The target is a helix-turn-helix transcriptional regulator from Oceanospirillales.

Target sequence: MANLSYKAFRKKALEREDVQAAMEEKAEFFALRRELIRMRQEAGMTQEDIAQAIGTQKTSICRLESANSKTLPSLGMLKKYAEATGHKLNITSSPV

Starting nanobody, numbered sequentially along the chain: EVQLVESGGGVVQPGGSLRLSCAASGFSVSDNPMYWYRQAAGIERELIASILTKGDTAYVDSVKGRFTISRDNSENTMYLQMNSLRAEDTGLYYCATLVRRGGRPHKVWGQGTLVTVSS

Predicted starting complex, target first:
């Protein structure tokens, strides 16, 4: 009886925390992908154009811009993408 | 004020070579990505070669091993060396770059130079 009540409480707390962490991670990746797409569209380039400009496959660009991708892009890939679209990649941090 | 002027196009036989030039003014070829596009009759322009600011180059499969993109920073000029030319390489060749105007990238094109490969 007490064990079941404690187990249910712990599960509910973990589910809320897990959901919040997942939503924050998803929002960060979505924001990155939106910025990449914006840079490409402003430069008047297709996904195929970007892939050819930086020497990769179109499928790699499609995956990079997809909201469903679980793979983080490398810093090198991001720098090439920004460069090919006429942008400069700047990395900054903010205090919490 | 930003301009790109292509030259070096002409008529060659299959297997021949040409070197295209893209003279730039109003910006530095070392500070901007530079591109060669090709347009055959009735087809959209195709990006065929690129050189990024750090010197990385890339080519579409149909020209790999035959075409070489390069630049000469002292002359502010980009080149496309085209070897082993084929009939399907016939078309109008454009150089292009991206420059910033009002904080946004803006694509700038040359006028194009015609390459005709015929026997």
């Amino acid at each position: 009886m007490a064990n079941l009540s404690y187990k249910a409480f712990r599960k509910k707390a973990l589910e809320r925390e897990d959901v919040q962490a997942a939503m924050e991670e998803k929002a960060e990746f979505f924001a990155l992908r939106r910025e990449l797409i914006r840079m490409r569209q402003e430069a008047g380039m297709t996904q195929e154009d970007i892939a050819q400009a930086i020497g990769t496959q179109k499928t790699s660009i499609c995956r990079l811009e997809s909201a469903n991708s679980k793979t983080l892009p490398s810093l090198g890939m991001l720098k090439k993408y920004a460069e090919a679209t006429g942008h400069k990649l700047n990395i900054t941090s903010s205090p919490v | 004020e930003v301009q790109l002027v292509e030259s070096g196009g002409g008529v060659v036989q299959p297997g021949g070579s040409l070197r295209l030039s893209c003279a730039a003014s109003g910006f530095s070829v070392s500070d901007n990505p530079m591109y060669w596009y090709r347009q055959a009759a009735g087809i959209e322009r195709e990006l065929i070669a690129s050189i990024l600011t750090k010197g990385d180059t890339a080519y579409v499969d149909s020209v790999k091993g035959r075409f070489t993109i390069s630049r000469d920073n002292s002359e502010n000029t980009m080149y496309l060396q085209m070897n082993s030319l084929r009939a399907e390489d016939t078309g109008l060749y454009y150089c292009a770059t991206l420059v910033r105007r009002g904080g946004r990238p803006h694509k700038v094109w040359g006028q194009g130079t015609l390459v005709t490969v015929s026997s």

All structures and binding effects described here are computed rather than measured, and the predictions may be mistaken.

## Variant 1: L98V

The mutation L98V shortens a hydrophobic side chain in the binder's CDR3, where leucine rests against target residues A43, T85 and G86. Predicted affinity rises, and this variant becomes the working design, the sequence on which further mutations are made.

Valine keeps the same partners, and the differences appear elsewhere. Binder P33 now meets target A84, binder Y35 reaches target A53, and binder Y37 forms a hydrogen bond to target D49, while binder L47 loses touch with A53. The smaller side chain probably lets the surrounding surface settle closer to the target.

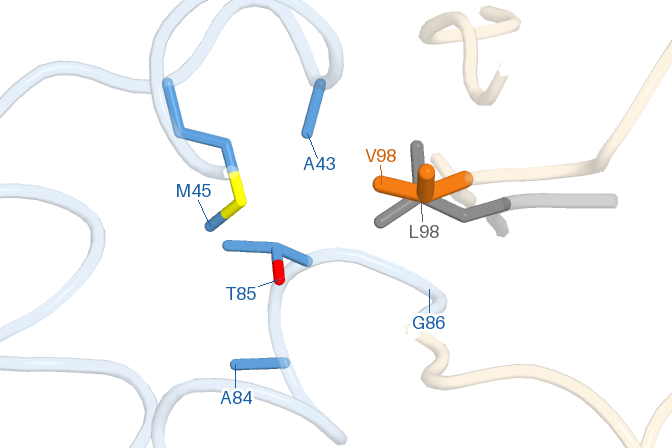
L98V, with the old side chain in gray, the new one in orange, and target residues A43, M45, A84, T85 and G86 in blue. In every panel, a dashed line is a polar contact in that particular model; the text follows the consensus of the predictions, so the two can differ.

## Variant 2: P105N

Farther along CDR3, P105 lies against target E42 and H87. Its replacement by asparagine is favored by the calculation, and P105N joins L98V in the working design.

N105 stays against E42 and adds a hydrogen bond to it through the binder backbone. It also hydrogen-bonds to target H87 and to the backbone of target T85 and G86, while binder P33 gains contact with G86. Proline cannot donate hydrogen bonds, whereas asparagine can do so from both backbone and side chain, which likely suits the polar groups of this target loop.

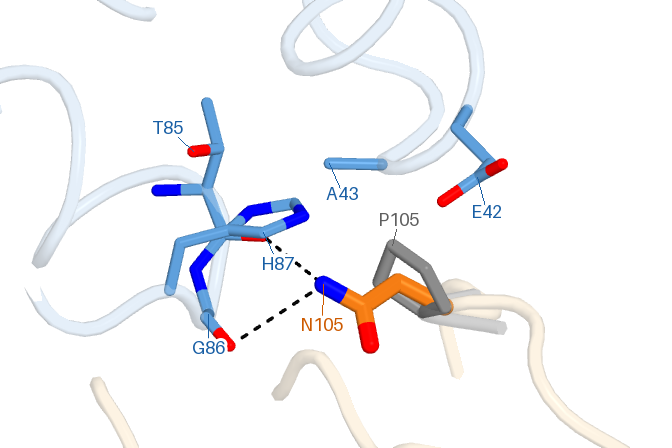
P105N beside target E42, A43, T85, G86 and H87.

## Variant 3: N105L

N105L exchanges that asparagine, with its bonds to target E42, T85, G86 and H87, for a nonpolar residue of similar size. The variant is far inferior by the score, so N105 stays.

Leucine retains the backbone bond to E42 and touches E42, G86 and H87, but the hydrogen bonds to T85, G86 and H87 disappear. Binder Y35 also loses contact with target A53. The comparison suggests that the value of asparagine lies largely in its side-chain amide, and that the backbone bond alone is insufficient.

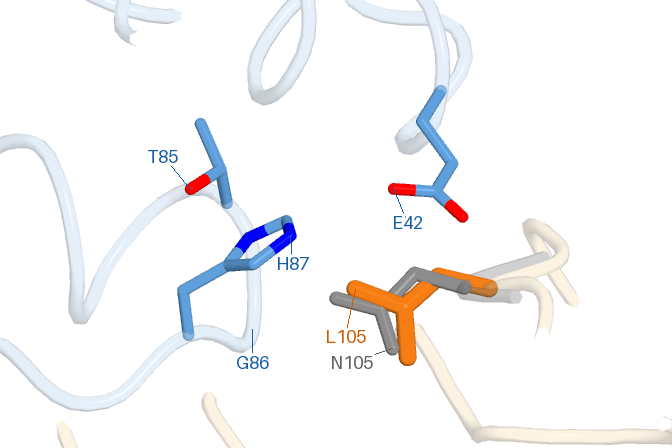
N105L beside target E42, T85, G86 and H87.

## Variant 4: Y59N

Y59, in the binder's CDR2, only grazes target Q52. Replacing it with asparagine leaves predicted affinity about the same, and the working design keeps tyrosine. N59 has an equally marginal contact with Q52, so the aromatic ring appears to contribute little.

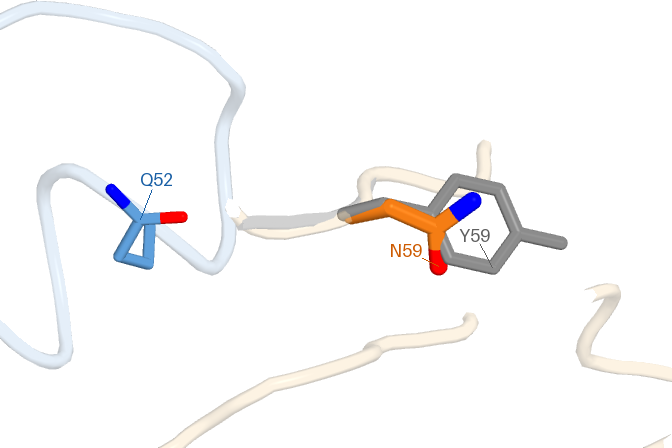
Y59N and target Q52.

## Variant 5: L52F

L52F puts an aromatic ring in place of a CDR2 leucine that sits against target A84. Predicted affinity falls, and the mutation is set aside.

Phenylalanine reaches target A53 and E83 as well as A84, but binder P33 loses its own contact with A84. The ring may crowd a space that these binder residues share. A side chain can touch more of the target without improving the interface as a whole.

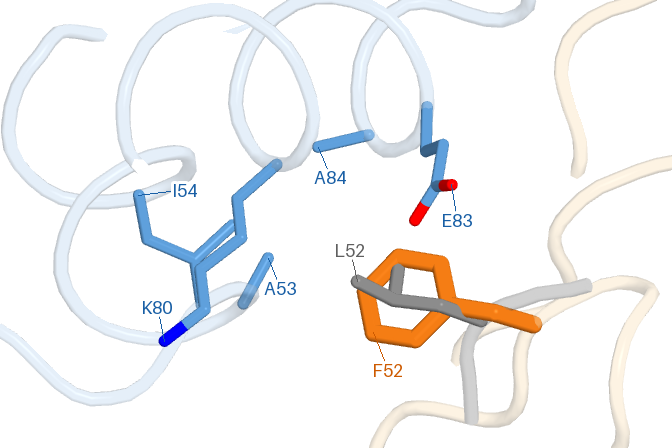
L52F among target A53, I54, K80, E83 and A84.

## Variant 6: S50N

S50 of CDR2 contacts target A53 and hydrogen-bonds to its backbone. The mutation to asparagine, also polar but larger, is disfavored by the calculation, and serine is retained.

N50 makes the same kinds of contact with A53. Around it, however, binder P33, Y35 and Y37 lose their packing against target A84, A53 and D49, respectively. A plausible reading is that the longer side chain holds the surfaces apart.

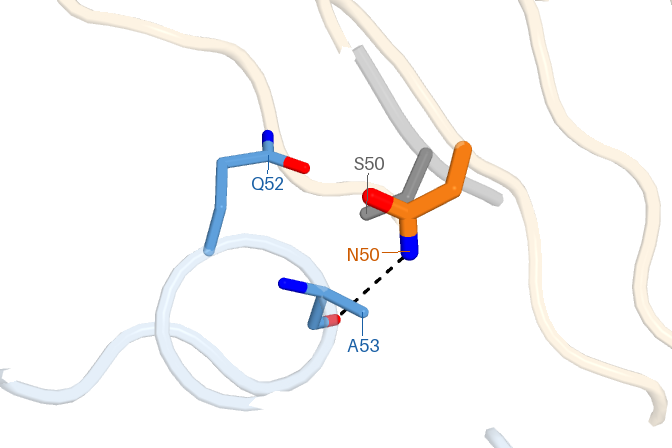
S50N beside target Q52 and A53.

## Variant 7: D56S

D56S removes a negative charge from CDR2. The aspartate forms a salt bridge with target K80 in the starting model, but only brushes it in the working design. The variant is about equal by the score and is not carried forward. Serine likewise makes little contact with K80, which suggests that the charge pair is dispensable.

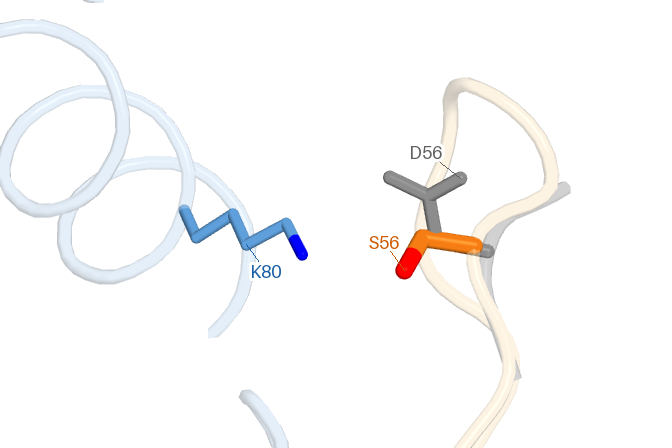
D56S and target K80.

## Variant 8: V98T

Binder V98 contacts target A43 and G86 in the working design. V98T preserves its branched shape while exchanging a methyl group for a hydroxyl. Predicted affinity falls sharply, and valine stays.

The calculation finds no reliable placement for this variant, so there are no new contacts to inspect. Because the size hardly changes, polarity is the likely cause: burying a hydroxyl is costly unless a partner replaces its hydrogen bonds to water.

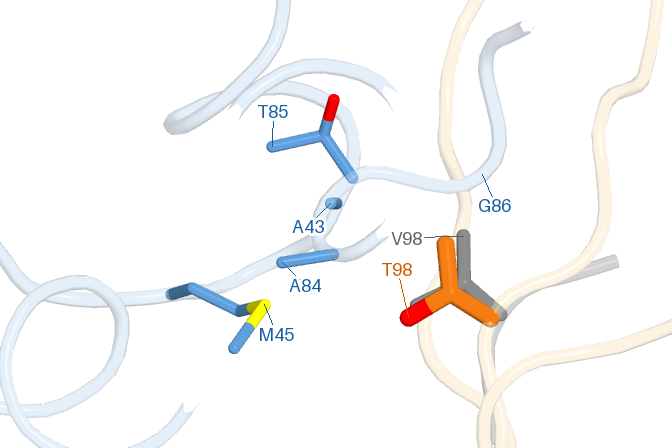
V98T laid onto the working design's pose, with target A43, M45, A84, T85 and G86.

## Variant 9: L52E

L52E introduces a negative charge where the CDR2 leucine meets target A84. The variant is strongly disfavored by the calculation and is dropped.

No dependable model of the complex emerges. In the existing arrangement, the carboxylate would lie beside the methyl group of A84 and near target E83, so lost hydrophobic contact and charge repulsion are both possible explanations.

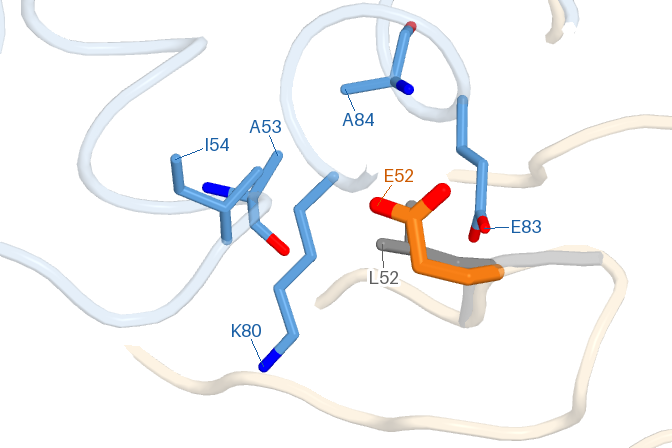
L52E laid onto the working design's pose, with target A53, I54, K80, E83 and A84.

## Variant 10: L52T

L52T replaces the same leucine, next to target A84, with a shorter, uncharged polar residue. This variant is far inferior by the score, and L52 remains.

Its position on the target is uncertain. Since threonine is neutral, repulsion alone cannot account for the sensitivity of this site. Taken with phenylalanine and glutamate, the result points to a need for a nonpolar side chain of about leucine's size.

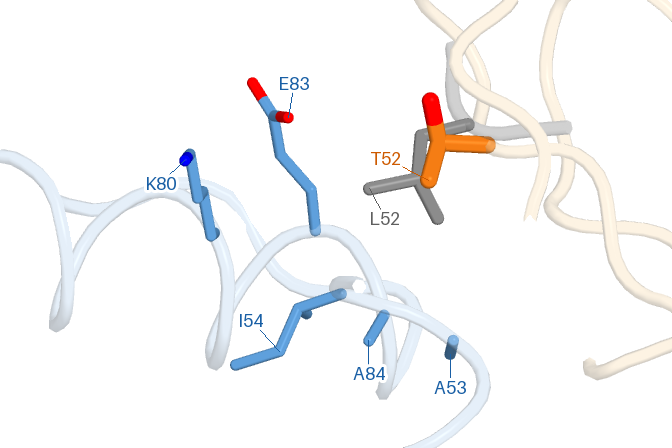
L52T with target A53, I54, K80, E83 and A84.

## Variant 11: V98S

V98S places a small hydroxyl-bearing side chain where the CDR3 valine touches target A43 and G86. Predicted affinity falls steeply, leaving the working design unchanged.

The binder cannot be placed with confidence. Serine shares threonine's polarity and offers even less nonpolar surface, so the benefit of a smaller residue here seems to depend on its remaining hydrophobic.

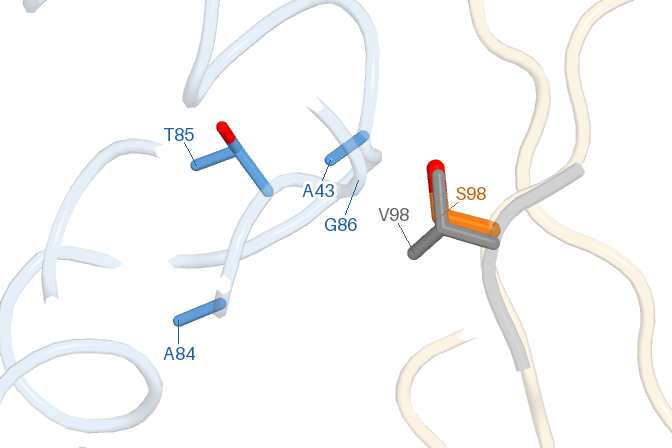
V98S with target A43, A84, T85 and G86.

## Variant 12: Y59K

Y59K substitutes a flexible, positively charged side chain for the CDR2 tyrosine that skims target Q52. The calculation shows no clear preference, and tyrosine is kept. Lysine makes no consistent contact with the target. As with asparagine, the tolerance probably reflects how little this side chain takes part in the interface.

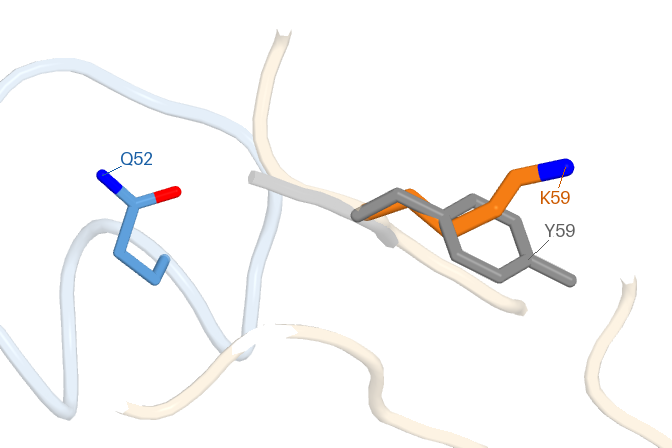
Y59K and target Q52.

## Variant 13: Y35I

In CDR1, Y35 lies against target M45 and A53 and hydrogen-bonds to the backbone of target A84. Y35I keeps hydrophobic character but removes the ring and its hydroxyl. The variant is heavily disfavored by the calculation, so tyrosine stays.

The modelled complex is too uncertain to interpret. Isoleucine has no side-chain group that could bond to A84, and it is presumably too short to span the surface that tyrosine covers.

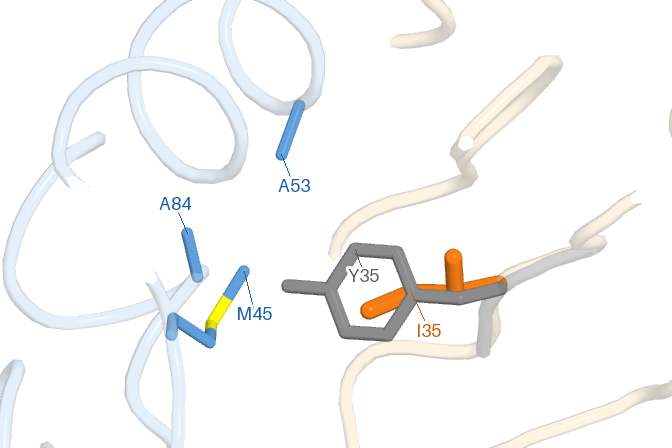
Y35I with target M45, A53 and A84.

## Variant 14: K107N

K107 of CDR3 makes only glancing contact with target A43, G44 and M45. K107N shortens the side chain and removes its charge. Predicted affinity falls by a wide margin, and lysine is retained.

The binder shifts on the target in this model. N107 hydrogen-bonds to target E25 and the backbone of target A22, outside the former site. Binder Y37 loses its hold on target D49, and binder V60 parts from target Q52. The faint contacts of lysine do not explain so large an effect, although its charge or its influence on CDR3 shape may matter.

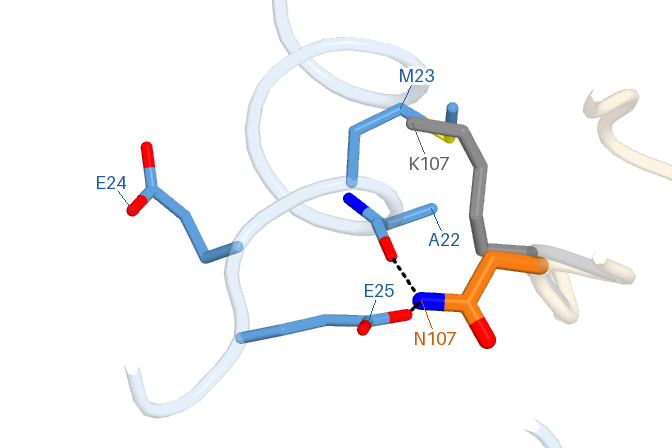
K107N, with the old binder laid onto the new pose, beside target A22, M23, E24 and E25.

## Variant 15: V98Q

V98Q brings a longer side chain ending in an amide to the CDR3 position facing target A43 and G86. The variant is markedly inferior by the score and is not adopted.

It yields no trustworthy bound arrangement. Threonine, serine and glutamine differ in size and shape, yet all fare badly where leucine and valine are accommodated. Their shared polarity is the simplest explanation.

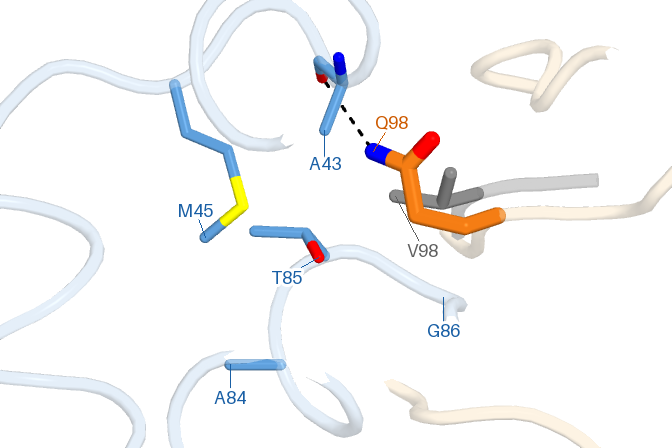
V98Q with target A43, M45, A84, T85 and G86.

## Variant 16: P33G

The ring of P33, in CDR1, rests on target A84 and G86. P33G exchanges the most constrained residue for the most flexible. Predicted affinity falls greatly, and the working design keeps proline.

No convincing placement is found. Glycine removes the contact surface of the ring and may also loosen CDR1, and this variant cannot separate those effects.

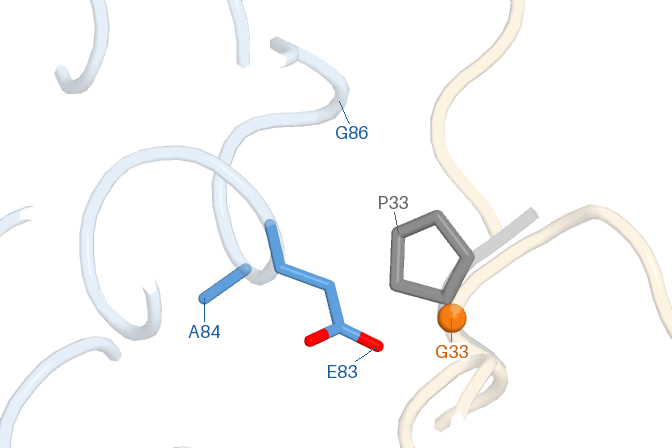
P33G with target E83, A84 and G86.

## Variant 17: Y35K

Y35K puts a long, charged side chain in place of the CDR1 tyrosine that contacts target M45 and A53 and bonds to the A84 backbone. The calculation strongly disfavors the mutation, and Y35 remains.

The binding geometry is unresolved. Lysine can donate a hydrogen bond, but it lacks a rigid, flat surface, and its charge is probably costly to bury between methionine and alanine.

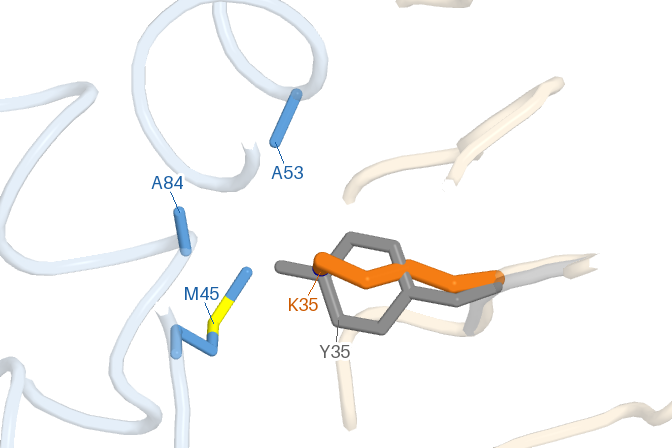
Y35K laid onto the working design's pose, with target M45, A53 and A84.

## Variant 18: K54S

K54 of CDR2 leans against target E83 in the working design, without forming a salt bridge. K54S replaces it with a short, neutral, polar residue. The variant is superior by the score and becomes the working design.

S54 hydrogen-bonds to E83 through both its backbone and its side chain. A hydroxyl close to the main chain is well placed to share a carboxylate with the backbone amide, and it likely gives up less freedom of motion than lysine in doing so. Here, suitable geometry appears to count for more than opposite charge.

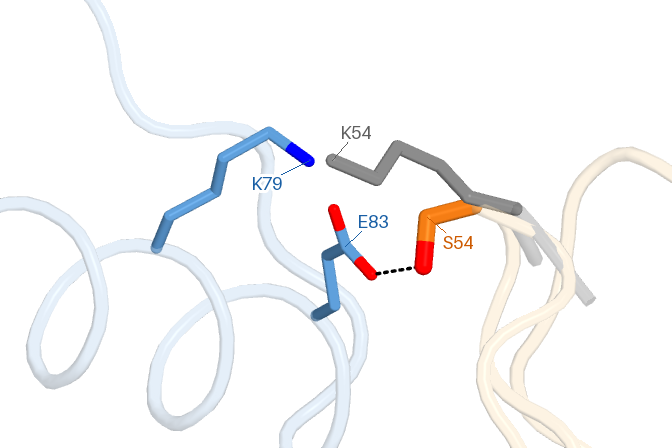
K54S beside target K79 and E83.

## Variant 19: Y35W

Y35W enlarges the aromatic side chain in CDR1, where tyrosine touches target M45 and A53 and bonds to the backbone of target A84. Predicted affinity falls sharply, and tyrosine is kept.

Tryptophan retains only the M45 contact. Binder A58 gains contact with target A53, and binder K107 bonds to the backbone of target A43, but binder P33, Y37 and L52 lose their packing against target A84, D49 and K80, respectively. Together with isoleucine and lysine, this suggests that the site needs tyrosine's particular combination of ring size and hydroxyl position.

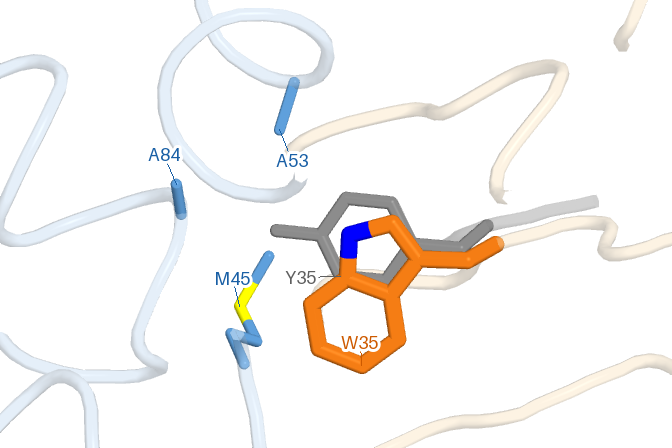
Y35W beside target M45, A53 and A84.

## What the predictions favor

The best design of the series carries L98V, P105N and K54S. It is far superior to the starting nanobody by the score, and its interface is predicted with confidence.

Final sequence: EVQLVESGGGVVQPGGSLRLSCAASGFSVSDNPMYWYRQAAGIERELIASILTSGDTAYVDSVKGRFTISRDNSENTMYLQMNSLRAEDTGLYYCATVVRRGGRNHKVWGQGTLVTVSS

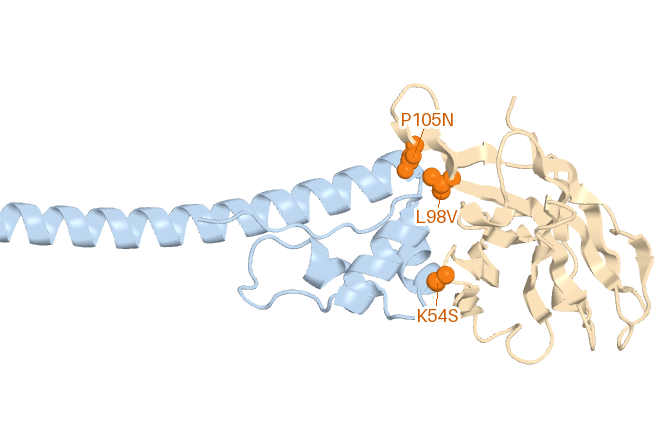
The final complex, with the target in pale blue, the binder in pale orange, and the side chains changed by K54S, L98V and P105N as orange spheres.

The predictions favor a closely fitted, largely nonpolar center against target A43, M45, A53, A84 and G86. On the binder, this means proline at 33, tyrosine at 35 with its bond to the A84 backbone, leucine at 52 and a compact hydrophobic valine at 98.

Around that center, they favor short, neutral side chains that form hydrogen bonds: binder S50 to the backbone of target A53, binder S54 to target E83, and binder N105 to target T85, G86 and H87, with its backbone reaching target E42. In the binder framework, Y37 bonds to target D49 and L47 lies on target D49 and Q52, although neither position is varied here. Binder positions 56 and 59 tolerate the substitutions tried.

The changes to avoid in the binder, according to the calculation, are polar residues at 52 or 98, added bulk at 35, 50 or 52, isoleucine or lysine at 35, glycine at 33 and leucine at 105. Lysine is also preferred to asparagine at 107, a reminder that a residue with little visible contact is not always free to change.